# Substitutions in a minibinder against a Desulfobacterales protein

The target is a putative restriction endonuclease domain-containing protein from Desulfobacterales.

Target sequence: MAQPSSKIISPEEYFYSEETSDVKNEYFHGEIFAMTGASLAHNIIASNTIIELGMALQGSECTVFTSDMKVEIDPAHHYTYPDISVVCGGIKLIPNRNDVITNPVVIIEILSQSTMDYDRGSKFTAYRNIDTLRDYILINQYKYHVEYFSKNDSNAKWHLNEYKQKEDTINIQSIDTRLTLKQIYNKI

Starting binder sequence: NSIELSDEDQKERTFKQYKRQLKKLKKYAKKYEPSLAGLVGVDITPYQARQTYLKVAAKASPEDQQDIRNIYFFIKVYLYLIMGFTDEDFLSDN

Co-folded model of the target and the binder:
Amino acid sequence: MAQPSSKIISPEEYFYSEETSDVKNEYFHGEIFAMTGASLAHNIIASNTIIELGMALQGSECTVFTSDMKVEIDPAHHYTYPDISVVCGGIKLIPNRNDVITNPVVIIEILSQSTMDYDRGSKFTAYRNIDTLRDYILINQYKYHVEYFSKNDSNAKWHLNEYKQKEDTINIQSIDTRLTLKQIYNKI
Amino acid sequence: NSIELSDEDQKERTFKQYKRQLKKLKKYAKKYEPSLAGLVGVDITPYQARQTYLKVAAKASPEDQQDIRNIYFFIKVYLYLIMGFTDEDFLSDN
């Protein structure tokens, strides 16, 4: 039988342990799971995407975050570090902390071999619990392939657009911002 | 061209991915804890999944540790989000 034990930690214990951890951990229902390090390609794609979004969103009400920003997916139960996230219209934090946001409108994940099934499946299902989320973007690091999931305002249904050509342009609806695959994959 | 994703399409995608993770866990169970391999299937309980993970990880070589952790994590997320299990279901054999 499983021991009811110190192996299950509270969100507060998780936040405290993250302050001294050598790696970022995803938290889910009392357990912590180490996130893997990013490849060269992952780093280049993240940098390209953050630069383009940061420049496009200057002067707007939107803020772009790097992978060090935690997101609350489900209060008390689920916290993670998306590769890139965007908040518009004021940043909302969990009480008494300055490092966990609750209201992203865009989340972008750069796919790795070990996590791509999760990012497409249960992680996307989990992210749908975030009421503000309108756009979810998956960037393949191994080939020109971007999957853009967008939420229709009128019926709350999600739609997928795929982009596979260097010249393709993604129009991120929630932030009215265009990205080309050429920009995303620059130096790749 | 935009393709609408129904709730049923998303459930089917996640179930196929869940089955793939179970197959991987079963492979590691056969390698490290053969007596538990028979428990690993689509009807595995949360308690059984957690106990299988803990016992397999306790014996696994260092190079398999990260893969085994990821597999269990993905199974756990599915069991909570899609199947609606609770914390108690993972911690006790009820």

All structures and binding changes are computed rather than measured, reflecting how a predictive model judges each variant's interface.

## Ile3Met and Gln17Arg

The starting binder is the first parent sequence, the running best against which a design is compared. Its loop residue Ile3 makes a main-chain hydrogen bond with target Leu160, while Gln17, in helix 1, touches target Asp117 and bonds to the backbone of Gly121. What do Ile3Met and Gln17Arg do together?

The design ranks about level, so neither substitution is kept. Met3 retains the backbone bond. Arg17 forms a salt bridge with target Asp117 but also lies against the positively charged Arg120, so attraction and repulsion may cancel.

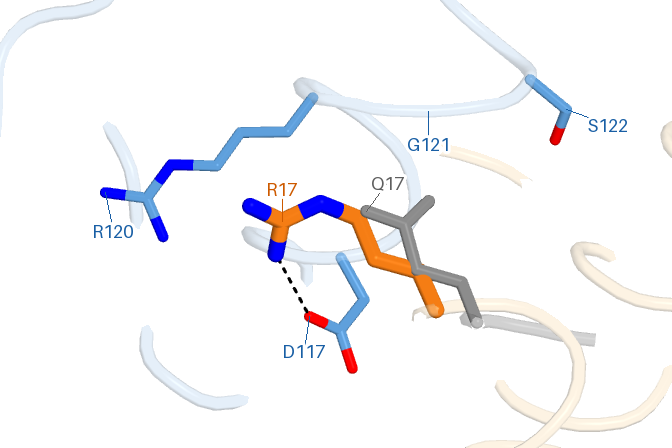
Gln17Arg is shown with the old side chain in gray, the new one in orange, and target Asp117, Arg120, Gly121 and Ser122 in blue. Only one of the repeated predictions is pictured each time, with dashes for its possible hydrogen bonds; the text goes by what most predictions agree on, which may be fewer bonds.

## Ser2Gly

In the binder's opening loop, Ser2 rests against target His159 and uses its backbone to hydrogen-bond with target Asn161. Does removing the side chain matter?

The calculation is indifferent, and serine stays. Gly2 loses the His159 contact but keeps the bond to Asn161, suggesting that the serine side chain contributes little.

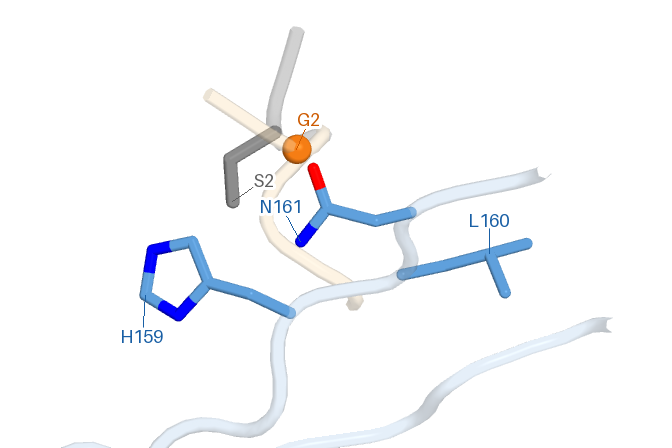
Ser2Gly appears beside target His159, Leu160 and Asn161.

## Glu4Gln

Binder Glu4, in the same loop, lies against target Lys157 and His159 and forms a salt bridge with the lysine. What happens when glutamine removes its charge?

The ranking hardly moves, and the parent sequence stands. Gln4 touches only His159. The lost salt bridge seems dispensable, as ion pairs often are when water competes for them.

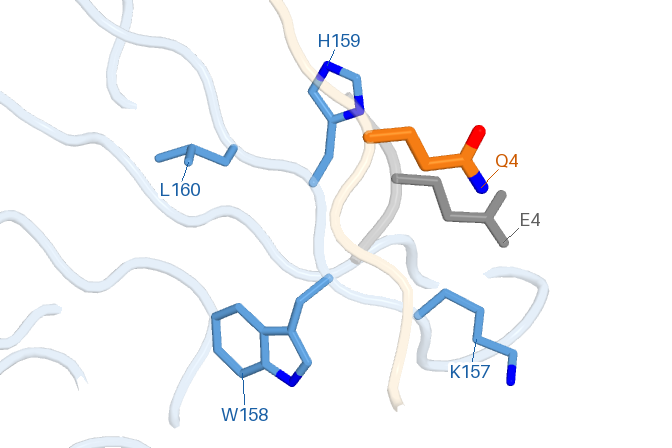
Glu4Gln is drawn with the target strand from Lys157 to Leu160.

## Glu4Tyr

Tyrosine replaces the same binder glutamate, putting an aromatic ring where the acid meets target Lys157 and His159. How does this design compare?

Predicted stability is essentially unchanged, so Glu4 remains. Tyr4 leans on Lys157 and hydrogen-bonds to it, but no longer touches His159. With acid, amide and ring ranking alike, this position appears permissive.

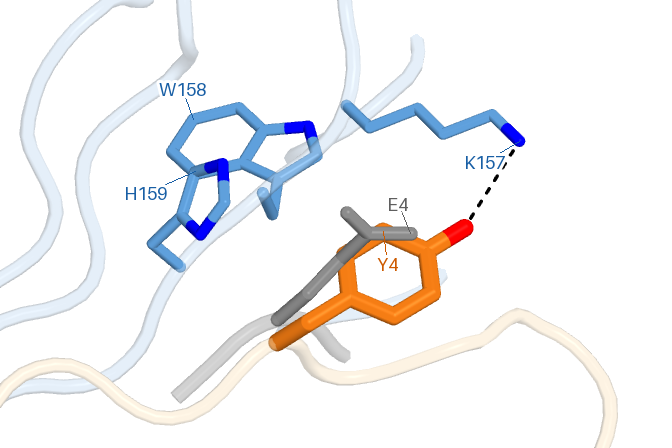
Glu4Tyr is seen next to target Lys157, Trp158 and His159.

## Leu91Val

Leu91, in binder helix 5, makes a hydrophobic contact with target Ile8. What follows from shortening it to valine?

The design ranks alongside the parent sequence and is set aside. Val91 has no consistent contact with the target, which implies that reaching Ile8 adds little.

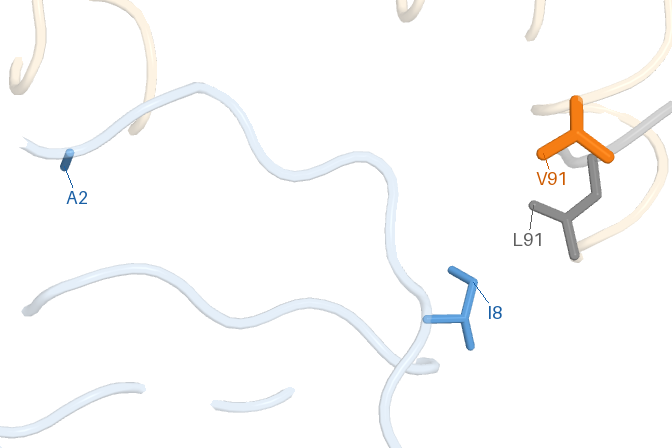
Leu91Val is shown with target Ala2 and Ile8.

## Asp93Asn

Asp93 sits in the binder's closing loop, without a regular partner on the target. Does swapping its acid for an amide register?

The calculation shows no real preference, and aspartate is retained. Asn93 also finds no partner, probably because it is too far from the target.

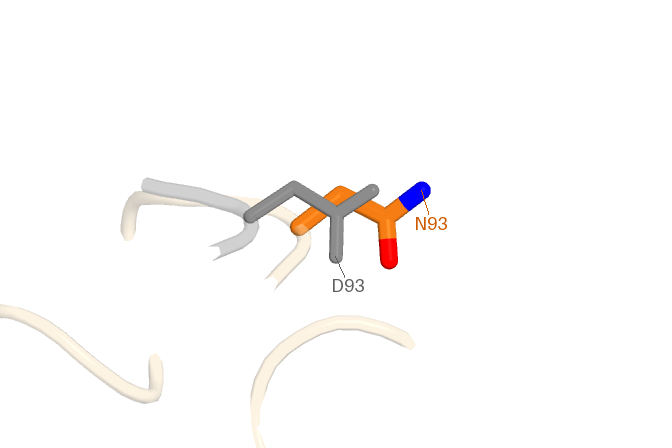
Asp93Asn is shown with no target residue near enough to draw.

## Leu54Gly and Tyr72Arg

Leu54, in binder helix 3, makes no lasting target contact. Tyr72, in helix 4, hydrogen-bonds to target Glu31 and lies against Phe33. How does a design with Leu54Gly and Tyr72Arg fare?

It ranks about the same, and both substitutions are dropped. Gly54 remains out of contact, while Arg72 leaves Phe33 and forms a salt bridge with Glu31. Binder Arg50 loses its own bridge to that glutamate, among other shifts, so the design may simply trade one interaction for another. The effects of the two substitutions cannot be separated.

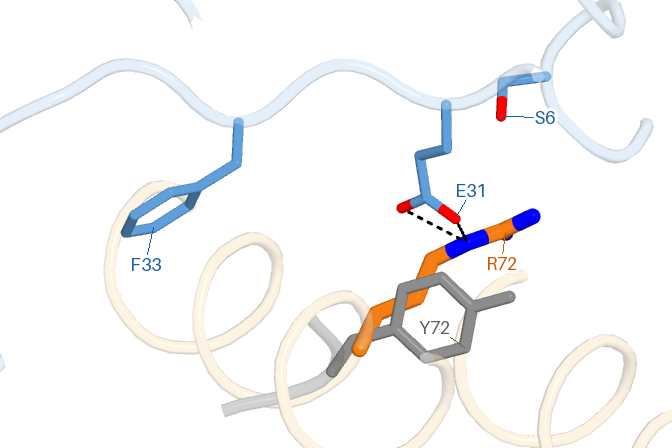
Tyr72Arg appears with target Ser6, Glu31 and Phe33.

## Arg69Gln

Arg69, in binder helix 4, only grazes target Phe33. What does a shorter, neutral glutamine do here?

Arg69Gln is predicted to stabilize the complex and enters the parent sequence. Gln69 settles against target Phe33 and Ala34 and hydrogen-bonds to the Ala34 backbone. Elsewhere, binder Arg50 gains packing with target Glu31, and binder Phe74 with target Asp117. The likely explanation is reach: glutamine can place its amide at the main chain of the target strand, where the longer arginine finds no snug fit.

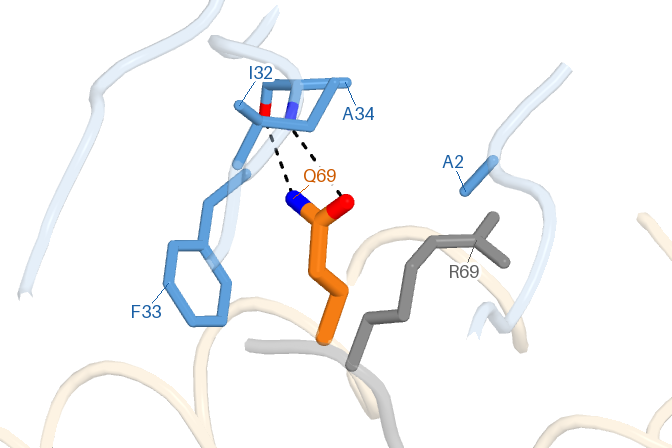
Arg69Gln is drawn with target Ala2, Ile32, Phe33 and Ala34.

## Asn1Gln

The binder's first residue, Asn1, brushes target Leu160 and Asn161. Does lengthening it by a methylene group change the prediction?

The ranking holds steady, so asparagine stays. Gln1 makes the same glancing contacts, as might be expected at a loosely held chain end.

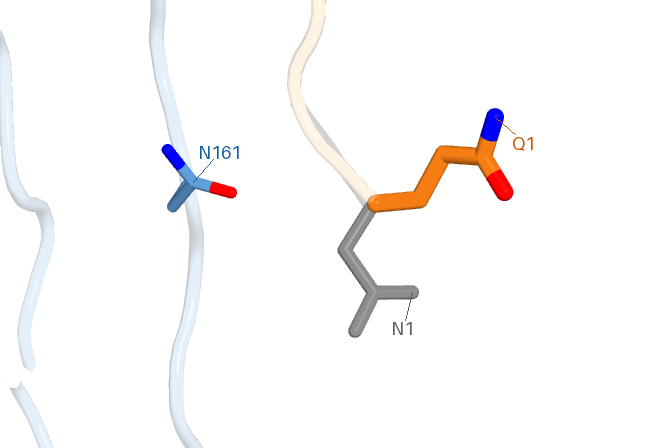
Asn1Gln is shown near target Asn161.

## Tyr72Phe

Binder Tyr72 offers a hydrogen bond to target Glu31 and rests against target Phe33. What is the effect of phenylalanine, which keeps the ring but lacks the hydroxyl?

Tyr72Phe is disfavored by the calculation and is not carried forward. Phe72 touches Glu31 without bonding to it and leaves Phe33, while binder Gln69 loses its hold on target Ala34. The glutamate probably needs a polar partner at this position. That reading also fits the earlier Tyr72Arg design, which supplies one and holds its rank.

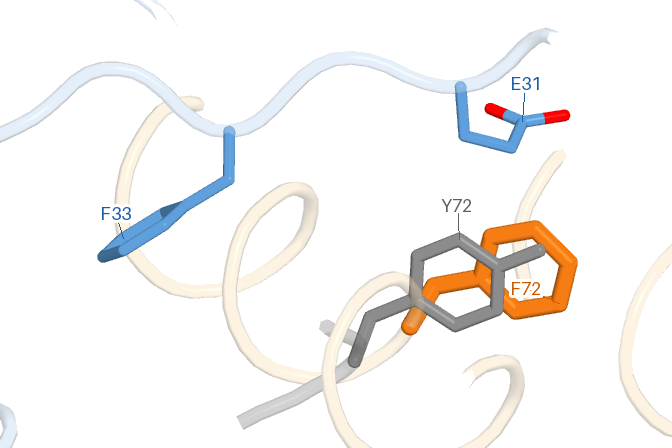
Tyr72Phe is seen beside target Glu31 and Phe33.

## Asp67Asn

Asp67 belongs to binder helix 4 but has no persistent contact with the target. How does the design respond to neutral asparagine?

It is neither favored nor disfavored, and the parent sequence is unchanged. Asn67 does not engage the target either, so the charge here seems unimportant to the interface.

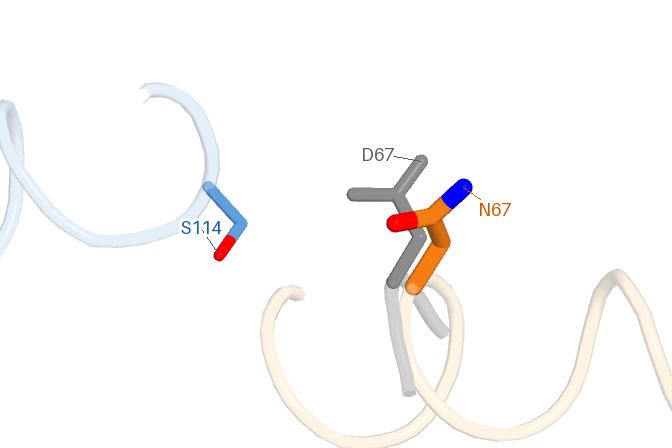
Asp67Asn appears with target Ser114.

## Gln10Asn

In the current parent sequence, Gln10 of helix 1 hydrogen-bonds to the backbone of target Arg120. What happens with a shorter amide?

The two sequences rank much alike, and Gln10Asn is not adopted. Asn10 bonds to target Thr125 instead, while binder Arg13 takes over the Arg120 backbone. This exchange suggests that no particular hydrogen bond from position 10 is essential.

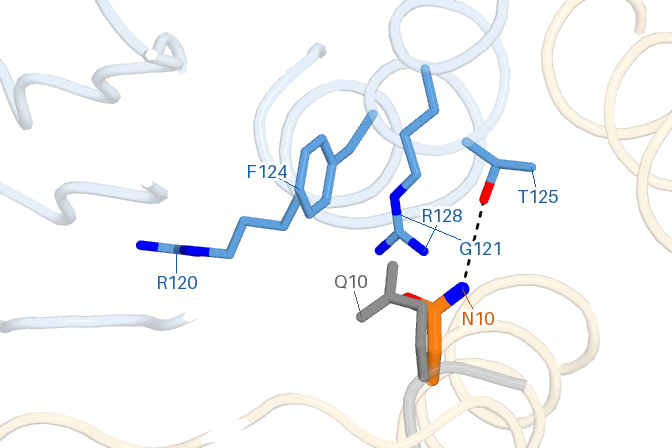
Gln10Asn is drawn among target Arg120, Gly121, Phe124, Thr125 and Arg128.

## Phe73Arg

Phe73, in binder helix 4, nestles among target Glu26, Phe28, Phe33 and Tyr118. What comes of putting arginine into this largely aromatic site?

The design ranks higher and becomes the parent sequence. Arg73 gives up Phe28 but still lies against Phe33 and Tyr118, and it adds a salt bridge with Glu26. Arginine plausibly suits both features of the site: its long chain and flat guanidinium group can lie along rings, while its charge complements an acid that phenylalanine can only cover.

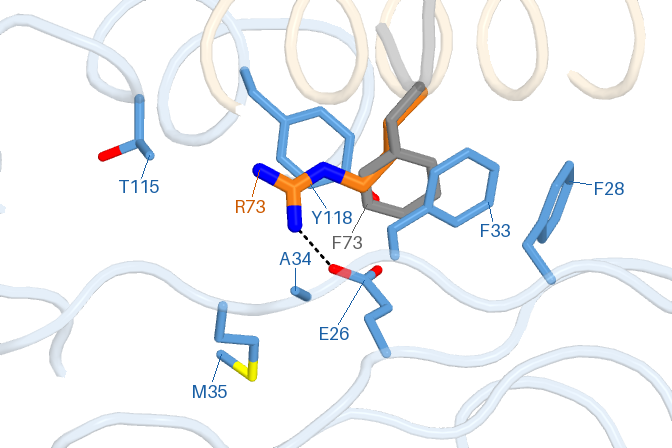
Phe73Arg is shown with target residues including Glu26, Phe28, Phe33 and Tyr118.

## Lys76Arg and Val77Glu

Further along binder helix 4, Lys76 touches target Phe28, hydrogen-bonds to the backbones of Phe28 and His29, and forms a salt bridge with Glu31. Binder Val77 fits against target Phe28, Tyr118 and Ser122. Where do Lys76Arg and Val77Glu leave the design?

The pair is predicted to destabilize the complex and is discarded. Arg76 keeps the Phe28 contact and the salt bridge but loses both backbone bonds. Glu77 gains hydrogen bonds to Tyr118 and Ser122, yet these may not repay the cost of stripping water from a carboxylate beside aromatic rings. Either substitution, or both, could be responsible.

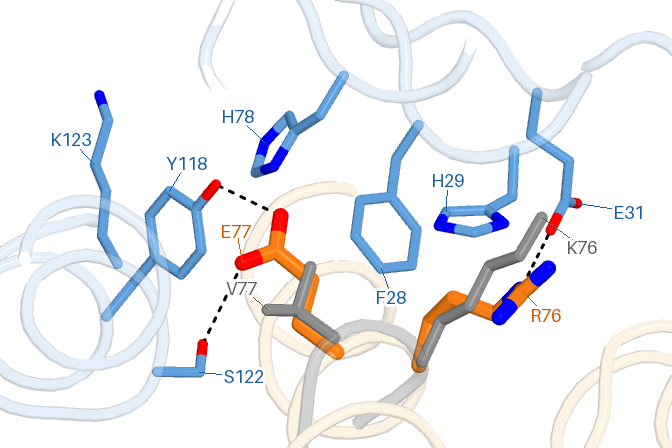
Lys76Arg and Val77Glu appear with target residues including Phe28, His29, Glu31, Tyr118 and Ser122.

## Ile3Val

Binder Ile3 pairs with target Leu160, backbone to backbone. Does trimming it to valine make a difference?

No appreciable change is predicted, so isoleucine remains. Val3 preserves the hydrogen bond, just as Met3 does, which suggests that this position works through its main chain.

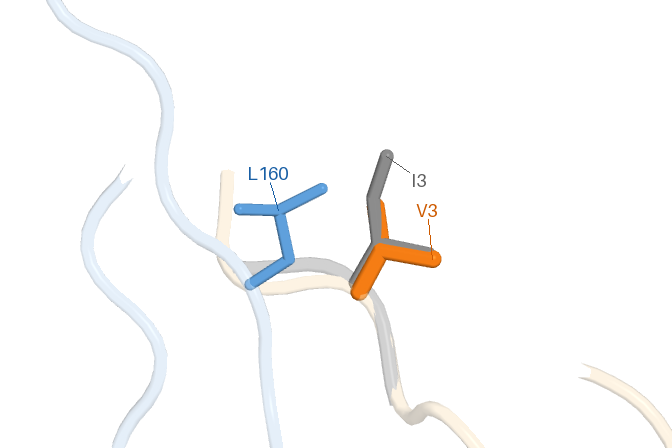
Ile3Val is seen next to target Leu160.

## Lys76Leu

Binder Lys76 combines a contact on target Phe28 with polar bonds to target Glu31 and the Phe28 and His29 backbones. How does hydrophobic leucine perform in its place?

This design ranks lower, and lysine is kept. Leu76 lies against target Phe28 and Phe33, but its side chain can make neither the hydrogen bonds nor the salt bridge. Added nonpolar contact apparently cannot replace that network. The design containing Lys76Arg also loses both backbone bonds, which hints that they matter.

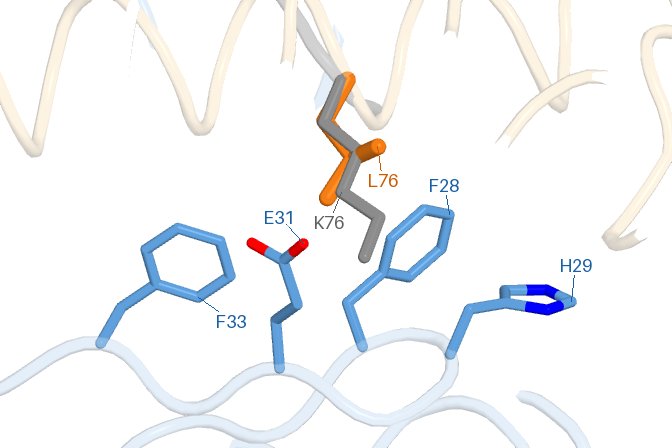
Lys76Leu is drawn with target Phe28, His29, Glu31 and Phe33.

## Gln10Leu and Gln17Leu

In binder helix 1, Gln10 now touches target Phe124 and Arg128 and bonds to the Arg120 backbone. Binder Gln17 touches target Asp117 and bonds to the Gly121 backbone. What happens when both become leucine?

The calculation favors the pair, and both are carried forward. Leu10 rests against target Arg128 and Trp158, and Leu17 against target Asp117 and Arg120. Binder Lys24 gains a salt bridge with Asp117, while binder Glu4 loses its bridge to target Lys157. Leucine favors helices and can cover a tryptophan ring or the carbon stem of an arginine, which may outweigh the lost hydrogen bonds. Neither leucine is tested alone, so the gain belongs to the pair.

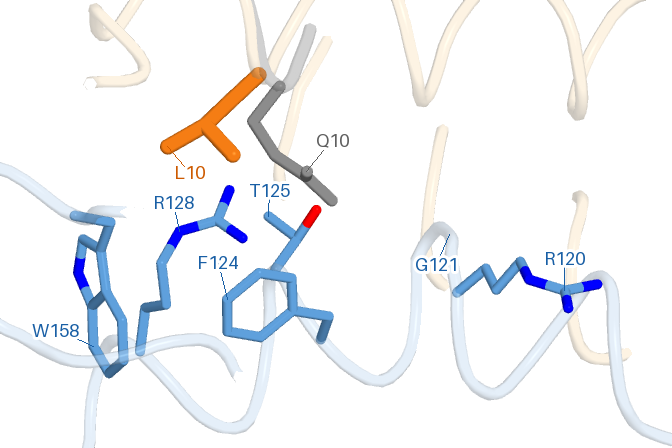
Gln10Leu is shown with target residues including Arg120, Phe124, Arg128 and Trp158.

## Gln10Leu, Gln17Leu, Arg69Gln and Phe73Arg together

The best design of the series carries these four substitutions. It ranks far higher than the starting binder, and its interface is predicted with confidence.

Final binder sequence: NSIELSDEDLKERTFKLYKRQLKKLKKYAKKYEPSLAGLVGVDITPYQARQTYLKVAAKASPEDQQDIQNIYRFIKVYLYLIMGFTDEDFLSDN

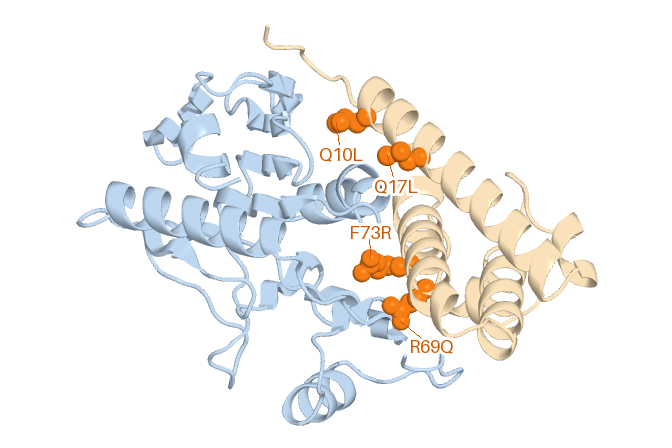
The whole complex is shown with the target in pale blue, the binder in pale orange, and side chains that differ from the start as orange spheres.

## What the predictions favor against this target

Binder helix 4 carries much of the modelled interface, facing a target surface where aromatic rings mingle with acids and available backbone groups. The predictions favor side chains that pack and make polar bonds at once: glutamine at 69 for target Phe33 and Ala34, tyrosine at 72 for target Glu31, arginine at 73 for target Glu26 and the nearby rings, and lysine at 76 for target Glu31 and the backbone of Phe28 and His29. Binder Phe74, Val77, Tyr80 and Leu81 supply the surrounding packing, though none is varied alone.

In binder helix 1, leucines at 10 and 17 are favored together, with Arg20, Gln21 and Lys24 providing polar partners for target Asp117. The opening loop pairs with a target strand through the backbones of Ile3 and Leu5. The substitutions tried at binder positions 1 to 4, 67, 91 and 93 make little difference.

The predictions argue against purely nonpolar side chains at binder positions 72 and 76, and against combining arginine at 76 with glutamate at 77.